# Mutating a minibinder against a fish RGS domain-containing protein

The target was an RGS domain-containing protein from Percomorphaceae, possibly a single domain of that protein. The site was a largely helical surface, with nonpolar side chains at its centre and charged ones around its edge.

Target sequence: MSSVVSSGSIQRDRFHFGTCSGGLHVFRGFLRSEFSEENLEFWLACEDYGVSRSNLQKTKASSIYSQFINPDAPKEVNLDAETREALLSVMDSPCADTFKEAQQKIYNLMAKDSFPRFLRSHQCIEAIKAF

Starting binder, 94 residues: SEEERRREEEARREIRRRLFGFVRSLVDIVENVEDYEELKRRLEEAKRYIARELRRIAREFPYDGAEEFKEFLYSLGELYLELRRGEFERRRRQ

In silico complex, binder last:
Amino acid sequence: MSSVVSSGSIQRDRFHFGTCSGGLHVFRGFLRSEFSEENLEFWLACEDYGVSRSNLQKTKASSIYSQFINPDAPKEVNLDAETREALLSVMDSPCADTFKEAQQKIYNLMAKDSFPRFLRSHQCIEAIKAF
Amino acid sequence: SEEERRREEEARREIRRRLFGFVRSLVDIVENVEDYEELKRRLEEAKRYIARELRRIAREFPYDGAEEFKEFLYSLGELYLELRRGEFERRRRQ
Repeated sequence: MSSVVSSGSIQRDRFHFGTCSGGLHVFRGFLRSEFSEENLEFWLACEDYGVSRSNLQKTKASSIYSQFINPDAPKEVNLDAETREALLSVMDSPCADTFKEAQQKIYNLMAKDSFPRFLRSHQCIEAIKAF
Repeated sequence: SEEERRREEEARREIRRRLFGFVRSLVDIVENVEDYEELKRRLEEAKRYIARELRRIAREFPYDGAEEFKEFLYSLGELYLELRRGEFERRRRQ
């Protein structure tokens, strides 16, 4: 009853990356065309990190740092050196709010820059015309 | 039939016109609204408006796919709300 039926006790994802979230899909394509999809990926990884159990957080923090923060990272996001150094100094003992400041900087960039441009973009217009 | 095809095309044009209007409203909200509670209120008003307009159009011009249009527009609004949520929460703590 509990585990199978608790698919009904929903821990709702705020964004579902699948087919039903067409706006996110098109926005991701826009970011990809501008070579900034890593901003969205970083933001989502930090959301997942923040709701993860503490016994998984050290491993996830290390993965986030190596993928997005390290200057040689394959998906390096644009963060100032002070923020990167602060993150490095706490990777041995991360806590639930370790990435909050970095995450906030990246979503401010997306909300104030990328998203307004997306709404006027060819990708957004063509998505509407396709209906 | 030819007449059905024409009516469907008219419905699509009218729906697209309303959708572009919604996106223009969203652009205005994104560029001008800084308060998170006002943002939520303005987005909810816009959602109600577009849902009402789509129902009105569907009653006169049968059209499949209106629900997908609505879901797309709602997802844009929700995406923006999520991008702003952390900023708003941070400002309230400061």

The binder engaged the site through helices 1 and 3, spanning the target from Phe15 and Trp43, past Phe115, to Ile128 and Phe131. All structures and binding effects described here were computed, not measured. Each mutant was made from, and compared with, the best design so far, termed the parent sequence.

## L19I, E68L and F72Y

In silico, the affinity of this triple mutant declined relative to the parent sequence, here the starting design. Binder Leu19 had packed against target Ile128, Glu68 against Phe131, and Phe72 against Gly22, Gly23, Val26, Ala127 and Phe131. The mutant could not be placed reliably on the target, so the loss could not be traced to any one mutation.

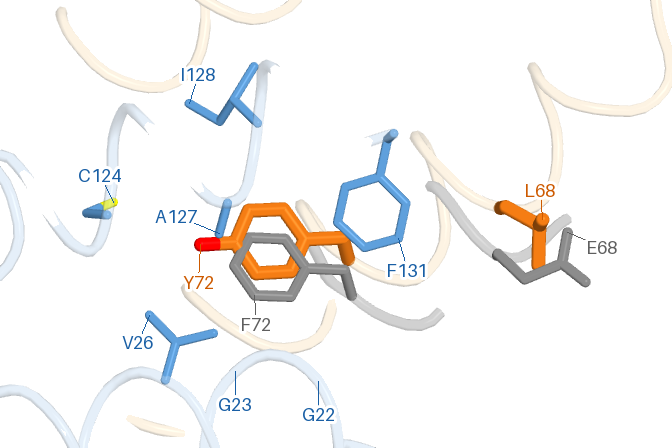
F72Y and E68L near target Gly23, Val26 and Phe131, with old side chains gray, new ones orange and target residues blue. Only one of the repeated predictions is pictured each time, with dashes for its possible hydrogen bonds; the discussion ignores those that don't recur across predictions.

## G65R and L79I

Predicted affinity following G65R and L79I was much higher, and both were carried forward. In helix 3, Ile79 kept the leucine's contacts with target Leu24, Phe27 and Phe115 and added Phe15 and Gly23, although binder Arg84 lost Ala111. Position 65 made no lasting contact as either residue. The branched isoleucine may have fitted better, or replacing glycine may have steadied the helix; their contributions were not separated.

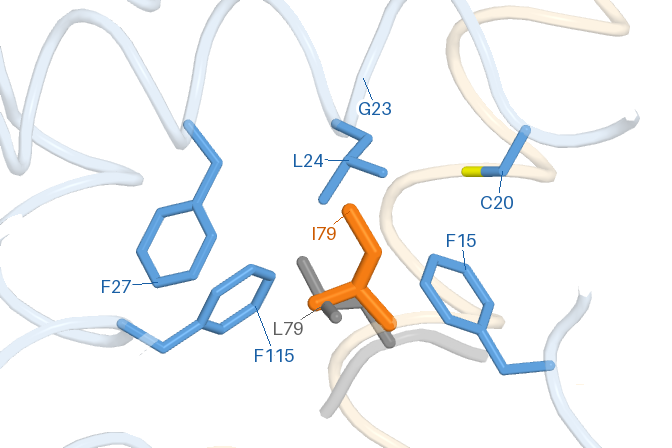
L79I among target Phe15, Gly23, Leu24, Phe27 and Phe115.

## E68S and E71R

With E68S and E71R introduced, computed affinity fell, and the parent sequence was retained. The shorter Ser68 only grazed target Phe131, against which the glutamate had packed, and binder Ile79 lost Phe15. Neither residue at position 71 engaged the target. Reduced packing was a possible, though incomplete, explanation.

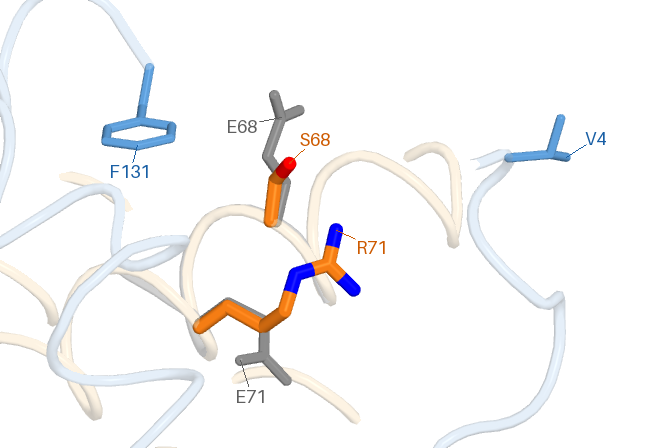
E68S and E71R, with target Val4 and Phe131.

## L83V and E87D

Once the binder acquired L83V and E87D, the complex was predicted to be less stable, so neither was kept. Binder Leu83 had lain against target Trp43, Met110, Ala111 and Phe115, whereas valine reached only Tyr107 and Ala111. Asp87 lost the glutamate's salt bridge to Lys112 and its backbone hydrogen bond with Gln104. Each side chain was one carbon shorter, and lost reach plausibly accounted for the decline.

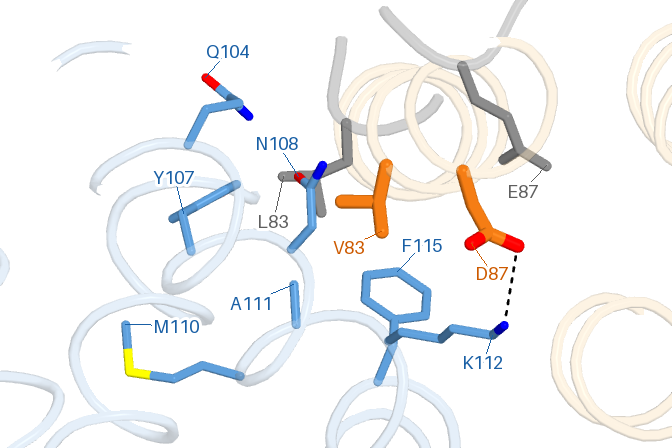
L83V and E87D beside target Tyr107, Ala111, Lys112 and Phe115.

## L83K and G86H

Together, L83K and G86H greatly impaired modelled binding and were discarded. Of the leucine's target partners, Lys83 retained only Ala111, while His86 lost the glycine's faint contact with Gln104. A charged amine probably suited this nonpolar patch poorly, although the histidine may have shared the blame.

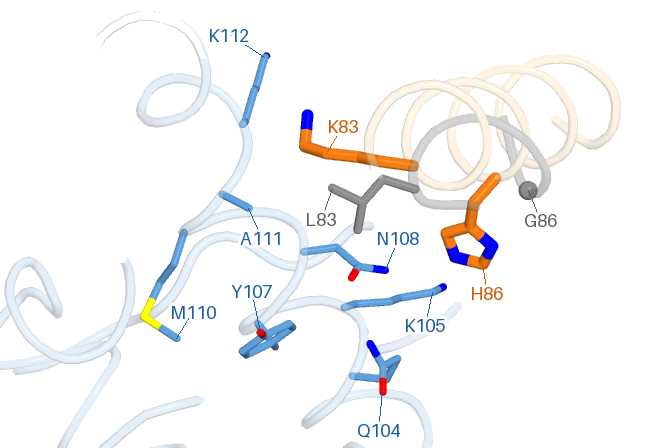
L83K and G86H near target Gln104, Met110 and Ala111.

## F72Y and L83A

In silico, this mutant's affinity was on par with that of the parent sequence, which stayed in place. The binder shifted, however: Tyr72 now lay against target Cys20, Gly23, Leu24 and Phe27, and Ala83 left the leucine's patch for Asn108. Binder Arg16 and Phe20 gained packing on target Lys129. The new arrangement may have offset the lost contacts, so alanine was not shown to suit the original pose.

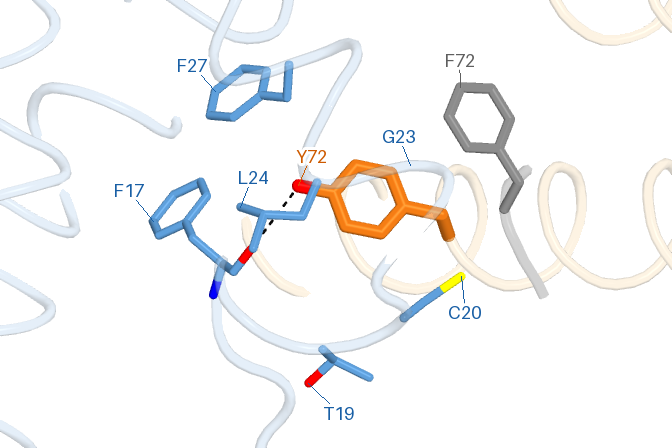
F72Y beside target Cys20, Gly23, Leu24 and Phe27, with the old binder superposed on the new pose.

## V30W

Predicted affinity following V30W was far lower, and valine was retained. In helix 1, binder Val30 had packed against target Phe115 and Pro116; with tryptophan, no dependable pose emerged. The indole was probably too large for this close approach between helices.

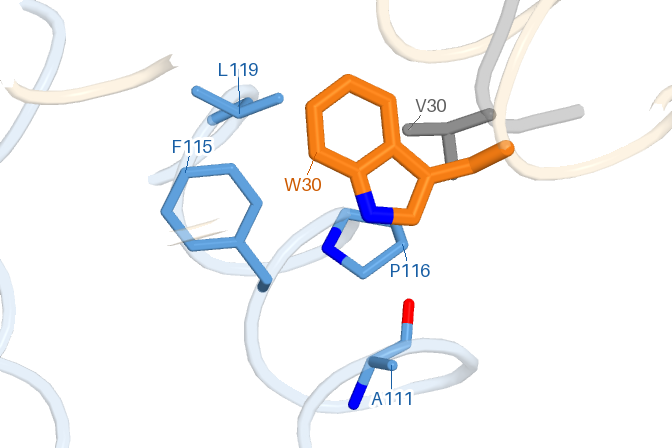
V30W facing target Phe115, Pro116 and Leu119.

## E71W

With E71W introduced, computed affinity held steady, and the mutation was not adopted. Binder Glu71 had made no lasting contact, and tryptophan merely brushed target Thr19, while binder Ser75 gained Cys20. At this peripheral position, a large ring apparently found little to pack against.

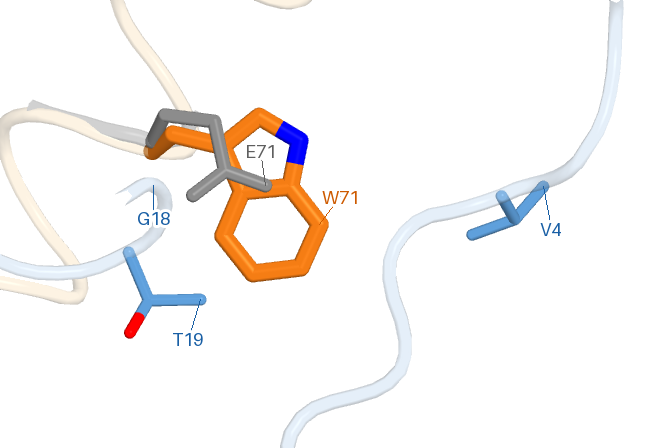
E71W near target Gly18 and Thr19.

## L19M

When the binder acquired L19M, the complex was predicted to be more stable, and this mutant became the parent sequence. Met19, in helix 1, touched the same target residues as leucine, Ile128 and Phe131. Binder Arg16 gained packing on Lys129, while Ile79 lost Phe15. The flexible, unbranched methionine may have settled more comfortably, but the contacts alone did not explain the gain.

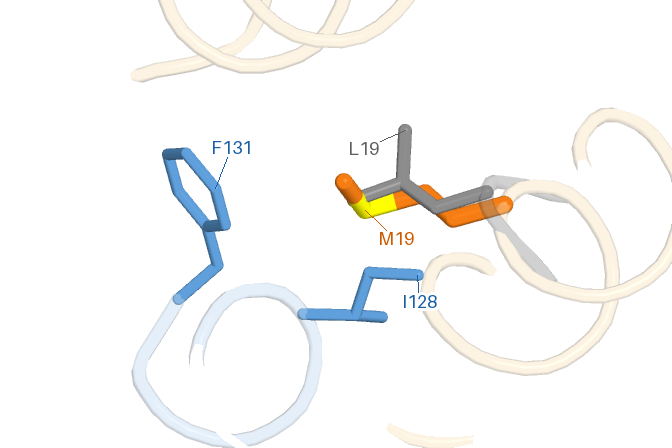
L19M against target Ile128 and Phe131.

## V27I and Y63W

Combining V27I and Y63W left modelled binding essentially unmoved, and the pair was set aside. Binder Ile27 added target Arg120 to the valine's contact with Leu119, and Trp63, in a loop, reached Phe131 where tyrosine had not. Meanwhile binder Arg16 and Met19 lost their contacts with Phe131, so gains and losses may have cancelled.

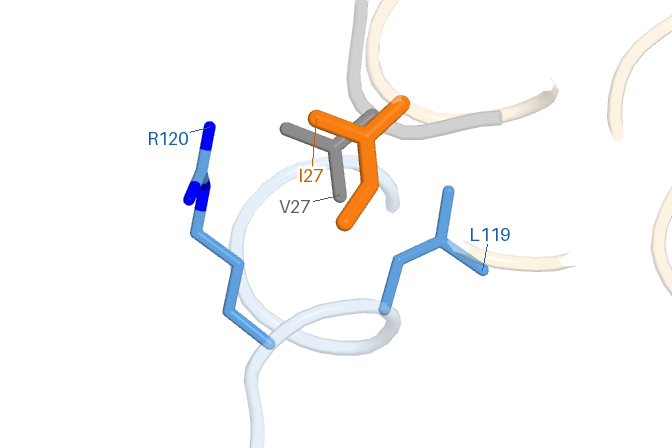
V27I beside target Leu119 and Arg120.

## F72Y, G86S and R93H

In silico, this mutant roughly matched the parent sequence in affinity and did not replace it. Binder Tyr72 kept all the phenylalanine's partners, suggesting room for a hydroxyl. Ser86 packed against target Tyr107, where glycine had only grazed Gln104, and position 93 remained out of contact.

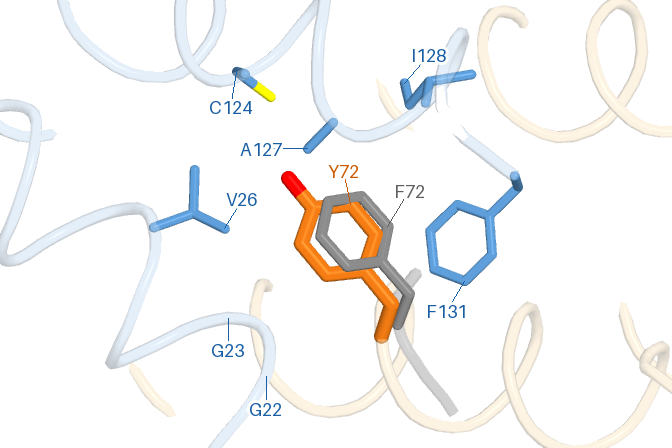
F72Y among target Gly22, Gly23, Val26, Ala127 and Phe131.

## V30R, F72L and E82I

Predicted affinity following V30R, F72L and E82I was much lower, and all were discarded. Binder Val30 had contacted target Pro116, Phe72 the surface around Gly23, and Glu82 both Phe15 and Phe17. The mutant yielded no trustworthy pose. Bulk at position 30 was a suspect, as with tryptophan, but the other mutations could also have contributed.

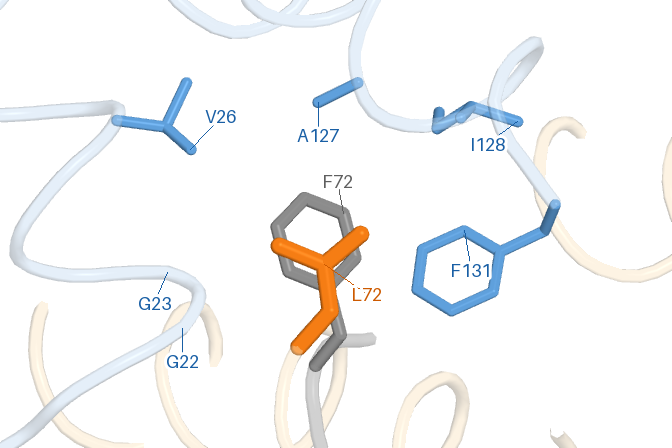
F72L near target Gly22, Gly23, Val26 and Phe131.

## F72V

With F72V introduced, computed affinity fell, so phenylalanine stayed. Binder Val72 held on to target Gly22 and Phe131 but lost Gly23, Val26 and Ala127. Glycines leave a helix surface open to a flat ring, and valine was probably too small to cover it.

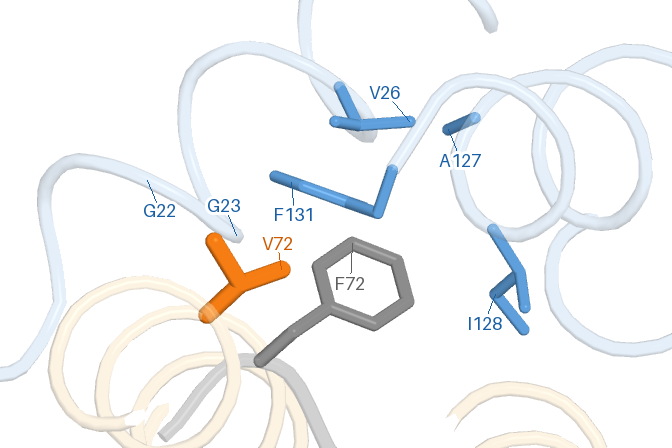
F72V with target Gly22, Gly23, Val26, Ala127 and Phe131.

## P62G, E68P and I79L

After the binder acquired P62G, E68P and I79L, the complex was predicted to be about as stable as before, and the parent sequence was retained. Binder position 62 stayed clear of the target, and Pro68, like the glutamate in this background, only skimmed Phe131. Leu79 lost Gly23 but kept Phe17, Leu24, Phe27 and Phe115. That leucine could return cautioned against crediting the earlier large gain to isoleucine alone.

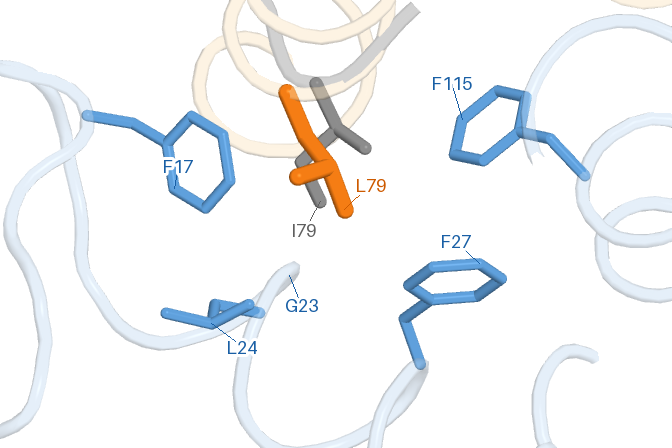
I79L among target Phe17, Gly23, Leu24, Phe27 and Phe115.

## E31L and R93W

E31L and R93W together made little difference to modelled binding and were not kept. Leu31 gave up the glutamate's salt bridge to target Arg120, although binder Val27 gained packing there. Neither residue at position 93 made steady contact. The salt bridge therefore appeared dispensable, as exposed ion pairs often are.

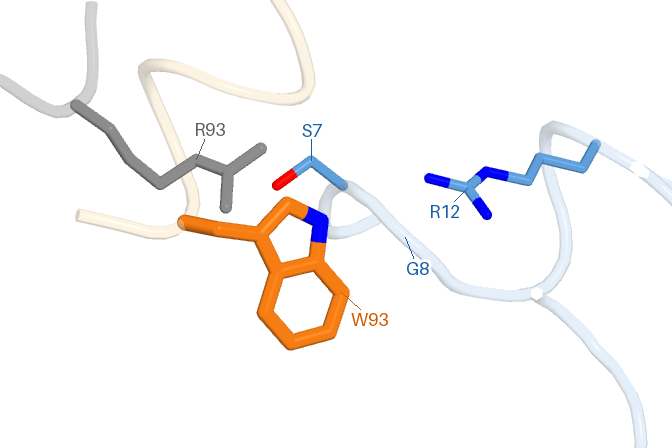
R93W with target Ser7, Gly8 and Arg12, and the old binder superposed on the new pose.

## Y63W, G77I and E82W

In silico, this mutant's affinity improved over the parent sequence, and all three mutations were adopted. Binder Glu82 had packed against target Phe15 and Phe17; Trp82 lay against Arg14, Phe15, Trp43 and Glu47 and hydrogen-bonded to Glu47. An indole offers both a broad face and a hydrogen-bond donor, which would suit this mixed surface. Trp63 formed a new hydrogen bond to the backbone of target Phe131, while Ile77, like glycine, made no lasting contact. Trp82 was a plausible source of the gain, but was never tested alone.

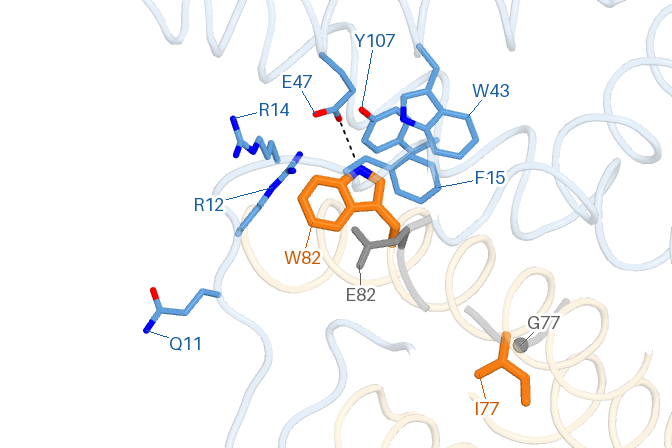
E82W and G77I, with target Arg14, Phe15, Trp43 and Glu47.

## The resulting design

The best design carried L19M, Y63W, G65R, G77I, L79I and E82W. Its interface was modelled with confidence, and its predicted binding far exceeded that of the starting design. Binder Arg65, initially out of contact, now packed against target Phe131 and hydrogen-bonded to the backbone of Ala130.

Final sequence: SEEERRREEEARREIRRRMFGFVRSLVDIVENVEDYEELKRRLEEAKRYIARELRRIAREFPWDRAEEFKEFLYSLIEIYLWLRRGEFERRRRQ

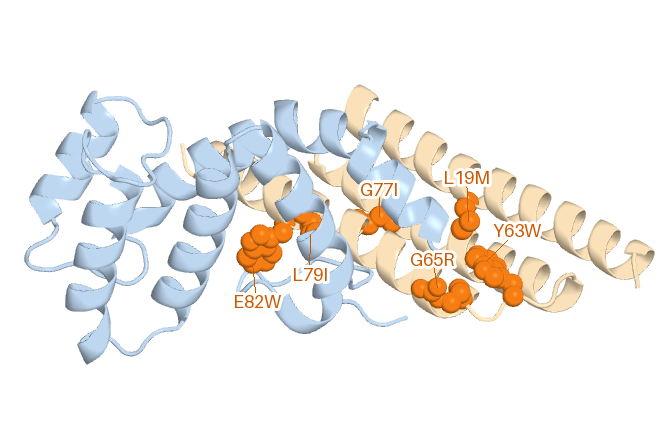
The final complex, with the target pale blue, the binder pale orange and side chains differing from the start as orange spheres.

## What the target wanted from a binder

Along binder helix 3, the predictions favored an aromatic ring at position 72 over target Gly22 and Gly23, isoleucine or leucine at 79 against Leu24 and Phe115, and leucine at 83 against Trp43 and Met110. Less certainly, they favored tryptophan at 82 beside Glu47 and a glutamate at 87 long enough to reach Lys112. In helix 1, they favored methionine at 19 against target Ile128 and a compact valine at 30 against Pro116. Trp63 and Arg65 engaged the target's C-terminal end, although their individual value remained unresolved.

The predictions argued against bulky residues at binder position 30, valine at 72 and, from combined mutations only, lysine at 83 or joint shortening of 83 and 87. Mutations at the peripheral positions 31, 71 and 93 offered no predicted benefit.